The target is a helix-turn-helix domain-containing protein of the Mga type from Weissella diestrammenae, possibly represented here by a single domain. The binding site spans one face of a helix, a short strand and neighbouring loops. The binder is a nanobody, numbered sequentially along its chain rather than by an antibody scheme. All structures and changes in binding are computational predictions, with no laboratory measurement behind them.

Target sequence: MNGEIMEIDNFFLNSRDIEKVQLIEFLLKINESIIEFDTIATEMFLSDYLIKQAVKDINLDALSINLPVLLEVKKRTIIKKPFLSRFINLQLRKLYFEHSENAIFSSHQSLLKKKLRL

Starting nanobody: QVQLQESGGGLVQAGGSLRLSCAASGSTSGINSMGWYRQAPGKEREFVATIFGGDGTIYADSVKGRFTISRDNAKNTVYLQMNSLKPEDTAVYYCAVDIIIGEELYPIITYWGQGTQVTVSS

Initially, the binder's CDR3 lies along the target helix and reaches Val69, Glu72, Val73 and Lys81. CDR1 and CDR2 meet the target loop from Asn66 to Val69, while CDR2 and the framework cover Pro82 and Phe83. Each candidate carries substitutions made in the working design, the best binder so far, and is compared with it.

## Candidate 1: L105G/P107E

In CDR3, Leu105 packs against the target's Asn59, Leu60 and Leu63 and makes a backbone hydrogen bond to Asn59; Pro107 has no steady contact. The predicted outcome is a tighter binder, which becomes the working design. Gly105 keeps the hydrogen bond without the packing, Glu107 makes no steady contact, and the binder's Tyr106 leaves Glu72. A more flexible loop may settle better, although neither substitution can be credited alone.

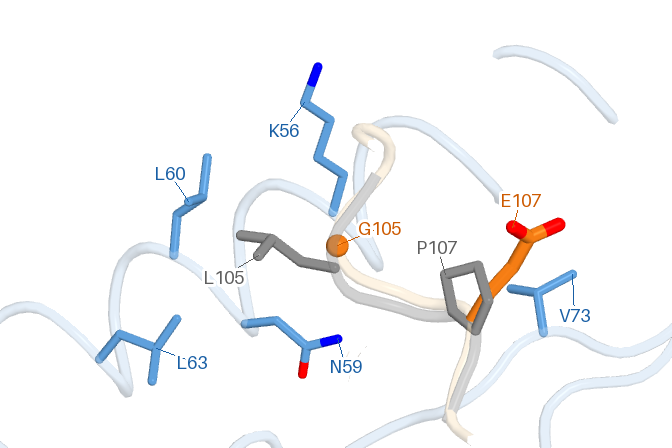
L105G/P107E near target Lys56, Asn59, Leu60, Leu63 and Val73, with old side chains gray, new ones orange and target residues blue. Only one of the repeated predictions is pictured each time, with dashes for its possible hydrogen bonds; only those that persist from model to model count as bonds in the text.

## Candidate 2: I109E

Ile109, also in CDR3, has no lasting contact with the target. Here I109E is predicted to raise binding, and it is carried forward. Glu109 is equally detached, but the binder's Glu104 gains a salt bridge to Lys56, Asn32 gains packing on Pro68, and Tyr106 takes over the Asn59 hydrogen bond from Gly105. Ile58 and Ile100 lose their contacts with Pro68 and Val69, respectively. The benefit seems to arise indirectly, through loop rearrangement.

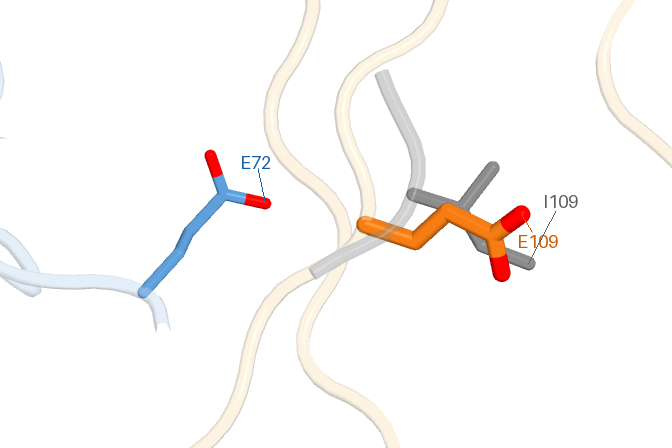
I109E and target Glu72.

## Candidate 3: I99V

Ile99 is another CDR3 residue without a stable target contact. In terms of predicted binding, I99V makes the binder inferior to the working design. Valine also stays clear of the target, yet the Glu104–Lys56 salt bridge and the packing of Asn32 on Pro68 disappear. The shorter side chain may support the loop differently in this background.

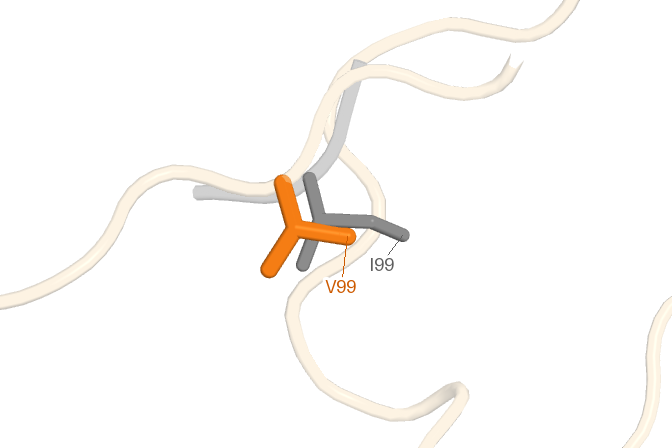
I99V, with no target residue close enough to be drawn.

## Candidate 4: I58A

Ile58, in CDR2, rests on the target's Phe83 and Ile88. With I58A, the model indicates a tighter binder, and this becomes the working design. Alanine only grazes Phe83, and the binder's Thr110 loses a hydrogen bond to Lys81. Lost contacts do not explain a gain, but less bulk here may let the surrounding surface seat more comfortably.

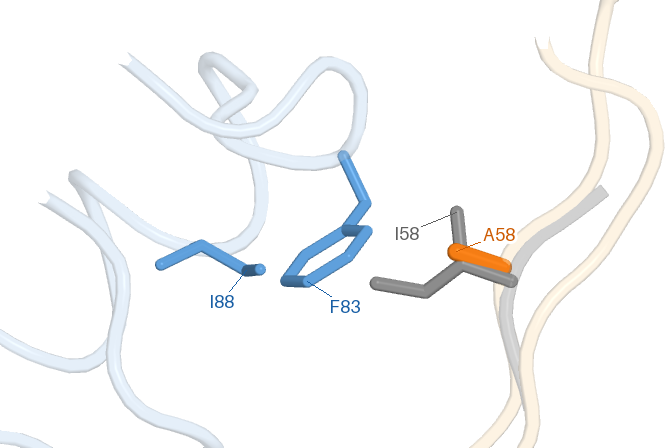
I58A beside target Phe83 and Ile88.

## Candidate 5: I99V

The same shortening of Ile99, which still lies away from the target, is now made alongside Ala58. Here I99V keeps predicted binding steady, and the working design is unchanged. Val99 forms no lasting contact, and this time none is lost elsewhere. Its effect apparently depends on the surrounding sequence.

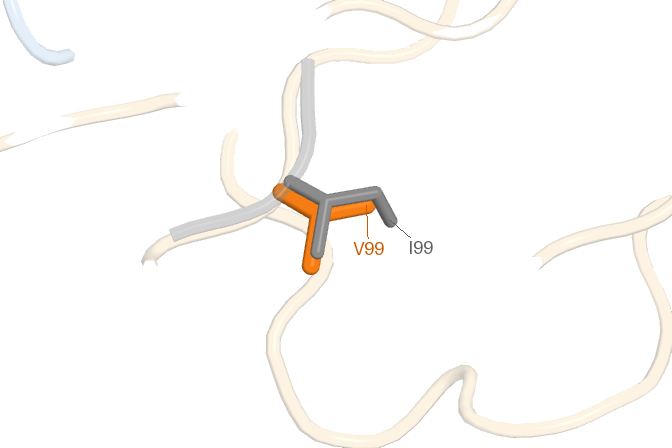
I99V in the Ala58 background, with no target residue near enough to show.

## Candidate 6: F52R/T110S

Phe52 in CDR2 packs against the target's Leu67 and Pro68, while Thr110 in CDR3 brushes Lys81. For binding the target, the pair is predicted to be far inferior to the working design. The model cannot place this binder reliably, so no new contacts can be described. A charged arginine plausibly suits the nonpolar patch poorly, but its effect cannot be separated from that of T110S.

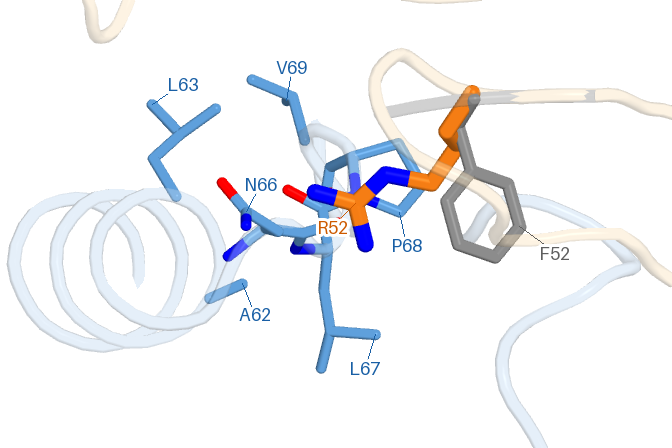
F52R laid onto the earlier design's pose, with target Ala62, Leu63 and Asn66 to Val69.

## Candidate 7: N32L/G105S

Asn32 in CDR1 lies against the target's Pro68 and Val69 and hydrogen-bonds to the Val69 backbone; Gly105 only skims Leu60 and Leu63. The computed result is a much looser binder. The pose shifts, leaving Leu32 on Leu63 and Val69 and Ser105 without steady contact. Despite new packing by the binder's Phe52 and Asp98, the Glu104 salt bridge and the Tyr37–Pro82 and Ile100–Leu63 contacts are lost. Leucine's side chain cannot hydrogen-bond, a possible cause, though serine may contribute.

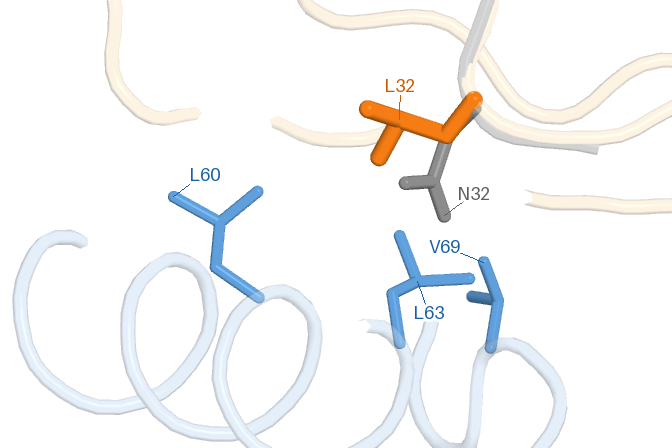
N32L with target Leu60, Leu63 and Val69, the old binder laid onto the new pose.

## Candidate 8: F52V

This substitution alone replaces the ring of Phe52, which covers the target's Leu67 and Pro68. Here F52V is expected to lower binding. Valine touches Pro68 and Phe83 but misses Leu67. Although the binder's Ile100 gains Val69, Tyr37 loses Pro82, and Phe47 and Thr50 both lose Phe83. The large ring probably helps keep this whole nonpolar surface in register.

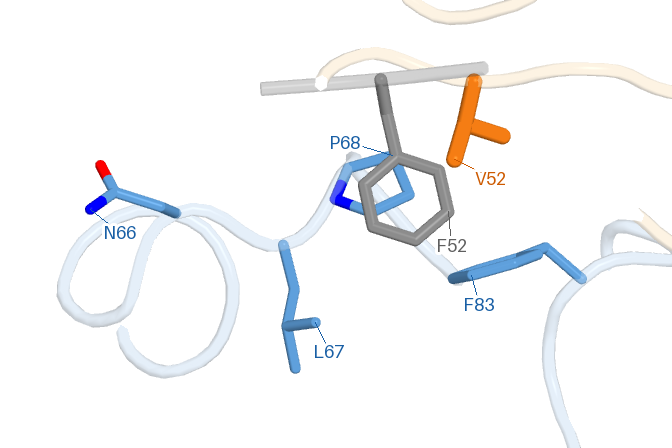
F52V among target Asn66, Leu67, Pro68 and Phe83.

## Candidate 9: N32K

Asn32, with its packing on the target's Pro68 and Val69 and its hydrogen bond, is now changed alone. In modelled binding, N32K leaves the binder far inferior to the working design. Lysine reaches Leu63 and Val69 but loses Pro68 and the hydrogen bond, while the binder's Tyr106 releases Asn59 and Leu60. A short amide seems to fit the exposed backbone in a way that a long, charged chain cannot.

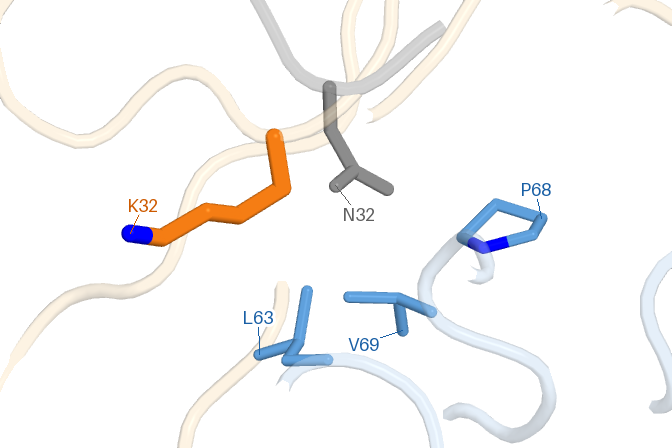
N32K with target Leu63, Pro68 and Val69.

## Candidate 10: Y106E

Tyr106 in CDR3 packs along the target's Lys56 and Leu60 and makes a backbone hydrogen bond to Asn59. The prediction for Y106E is a looser binder. Glutamate keeps all these partners, although the binder's Ile100 loses Leu63. A broad ring presumably covers the nonpolar parts of the helix better than a carboxylate does, even with a lysine nearby.

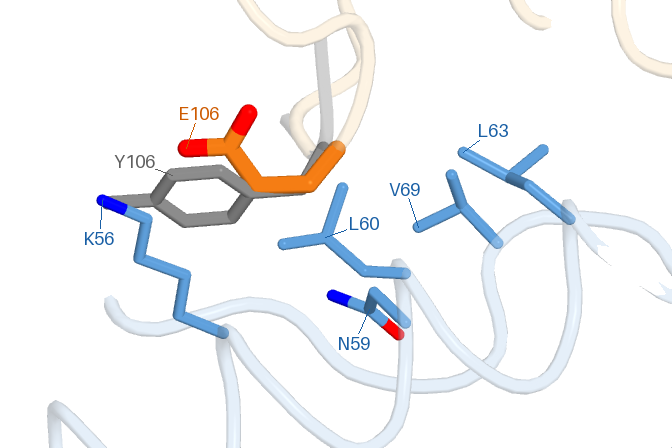
Y106E with target Lys56, Asn59, Leu60, Leu63 and Val69.

## Candidate 11: A58M

Ala58 in CDR2 makes only glancing contact with the target's Phe83. Here A58M lowers computed binding. Methionine packs on Phe83 and Ile88, just as the original isoleucine did. Both larger residues fare worse than alanine, suggesting that bulk at this position hinders the overall fit despite adding contact.

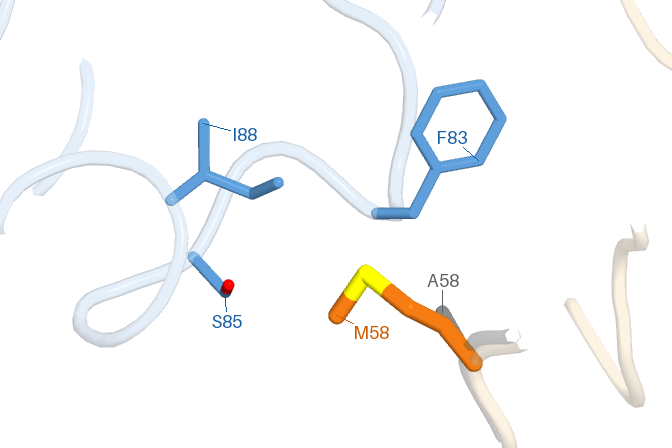
A58M near target Phe83, Ser85 and Ile88.

## Candidate 12: I108V

Ile108 in CDR3 sits against the target's Val69, Glu72 and Lys81. In terms of predicted binding, I108V is on par with the working design and is not adopted. Valine retains Val69 and Glu72 but loses Lys81, which now hydrogen-bonds to the binder's Thr110, and Ala58 settles onto Phe83. These small changes may offset one another.

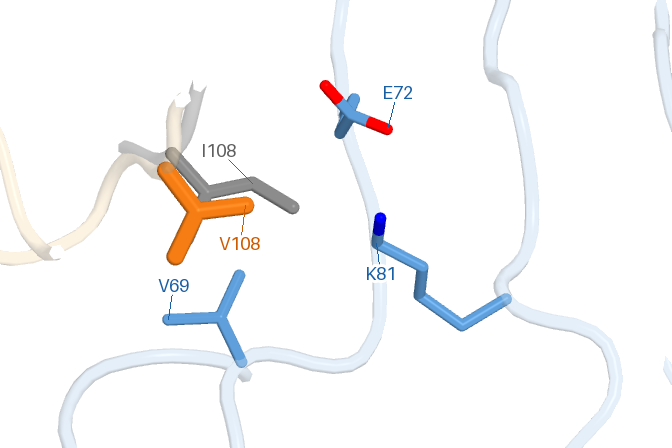
I108V with target Val69, Glu72 and Lys81.

## Candidate 13: E104Y/Y106S

Glu104 forms the salt bridge to the target's Lys56, and Tyr106 contacts Lys56, Asn59 and Leu60. The modelled outcome is a looser binder. Tyr104 packs on Lys56 without pairing its charge, while Ser106 keeps Asn59 and Leu60 but no longer reaches the lysine. Losing the salt bridge, the ring at 106 or both could account for the decline.

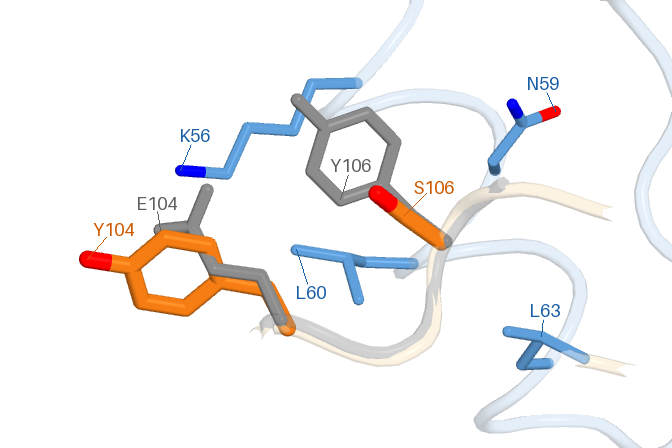
E104Y/Y106S along target Lys56, Asn59, Leu60 and Leu63.

## Candidate 14: S33A

Ser33 in CDR1 lies at the fringe of the target's Pro68. Here S33A is expected to leave binding steady, so serine stays. Alanine makes the same faint contact, suggesting that the hydroxyl contributes little.

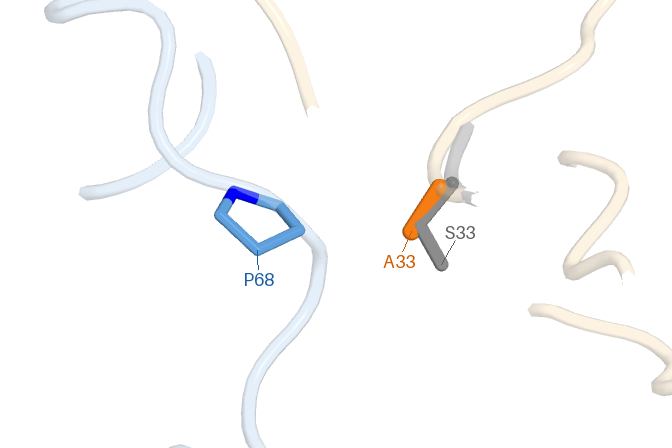
S33A beside target Pro68.

## Candidate 15: N32R/G53P

Asn32 holds the target's Pro68 and Val69, and Gly53 in CDR2 just reaches Asn66. Together, the substitutions are predicted to make the binder far inferior to the working design. Arg32 packs only on Leu63, without the hydrogen bond, while Pro53 remains marginal to Asn66. This resembles the other replacements of Asn32, although proline may also strain CDR2.

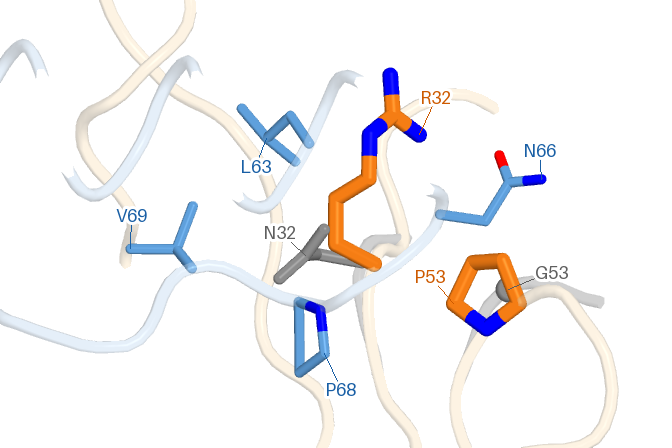
N32R/G53P with target Leu63, Asn66, Pro68 and Val69.

## Candidate 16: T50N/Y106L

Thr50 in CDR2 leans on the target's Phe83, while Tyr106 spans Lys56, Asn59 and Leu60. The calculation points to a much looser binder. Asn50 still meets Phe83, but Leu106 keeps only Lys56, giving up Leu60 and the Asn59 hydrogen bond. Reduced coverage of the helix is a plausible cause, though a more polar residue against Phe83 may share responsibility.

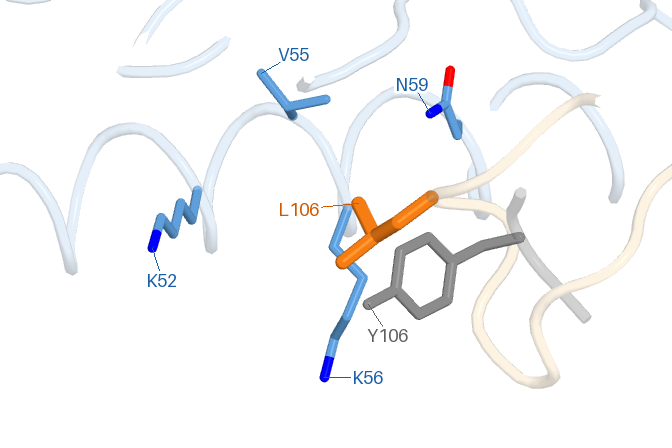
Y106L with target Lys52, Val55, Lys56 and Asn59, the old binder laid onto the new pose.

## Candidate 17: G53A

Gly53 in CDR2, in faint contact with the target's Asn66, gains a methyl group. Here G53A keeps modelled binding about the same, and the working design stands. Alanine packs on Asn66, but this peripheral contact appears to add little.

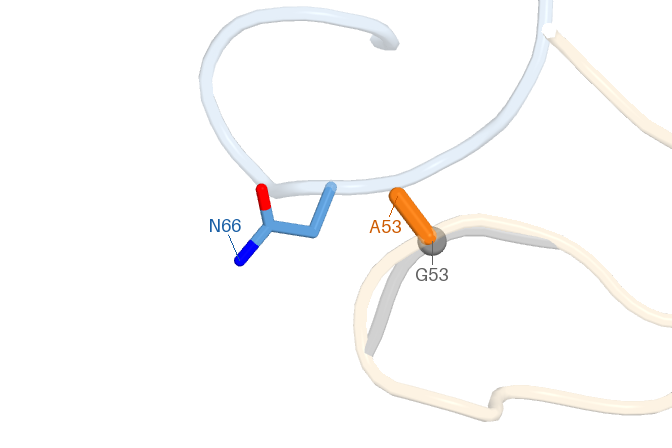
G53A beside target Asn66.

## What the target favors

The best design is candidate 4, carrying I58A/L105G/P107E/I109E. It is predicted to bind far better than the starting nanobody, with a confidently modelled interface.

Final nanobody: QVQLQESGGGLVQAGGSLRLSCAASGSTSGINSMGWYRQAPGKEREFVATIFGGDGTAYADSVKGRFTISRDNAKNTVYLQMNSLKPEDTAVYYCAVDIIIGEEGYEIETYWGQGTQVTVSS

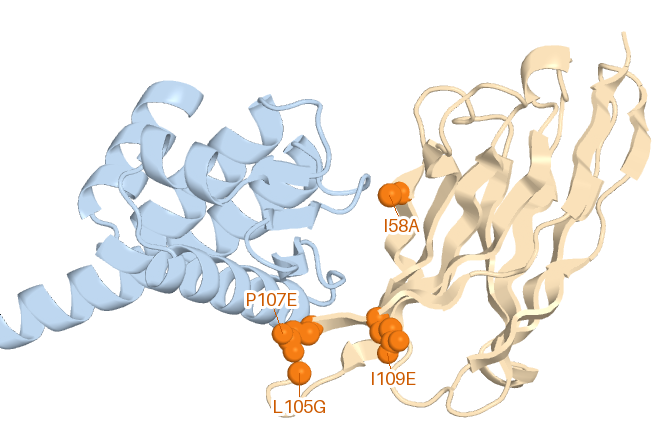
The final complex, with the target pale blue, the binder pale orange and side chains that differ from the start as orange spheres.

The predictions favor a binder that holds the target's Leu67–Val69 loop with a short amide at position 32, hydrogen-bonded to the Val69 backbone, and a large aromatic ring at 52. Along the helix, they favor tyrosine at 106 over Lys56 and Leu60, with its backbone bonded to Asn59, flanked by acidic Glu104 pairing with Lys56 and nonpolar Ile100 on Leu63. Either isoleucine or valine serves at 108, against Val69 and Glu72. The binder's Tyr37, Phe47 and Thr50 cover Pro82 and Phe83, and Asp98 pairs with Lys81, although none of these four is varied alone.

The modelled fit also benefits from a small residue at 58, glutamate at 109, and glycine at 105 together with glutamate at 107, all of which make little direct contact. Alanine is tolerated at 33 and 53. The changes to avoid, according to these predictions, are replacing Asn32 with a long or nonpolar side chain, removing the ring at 52 or 106, and restoring bulk at 58.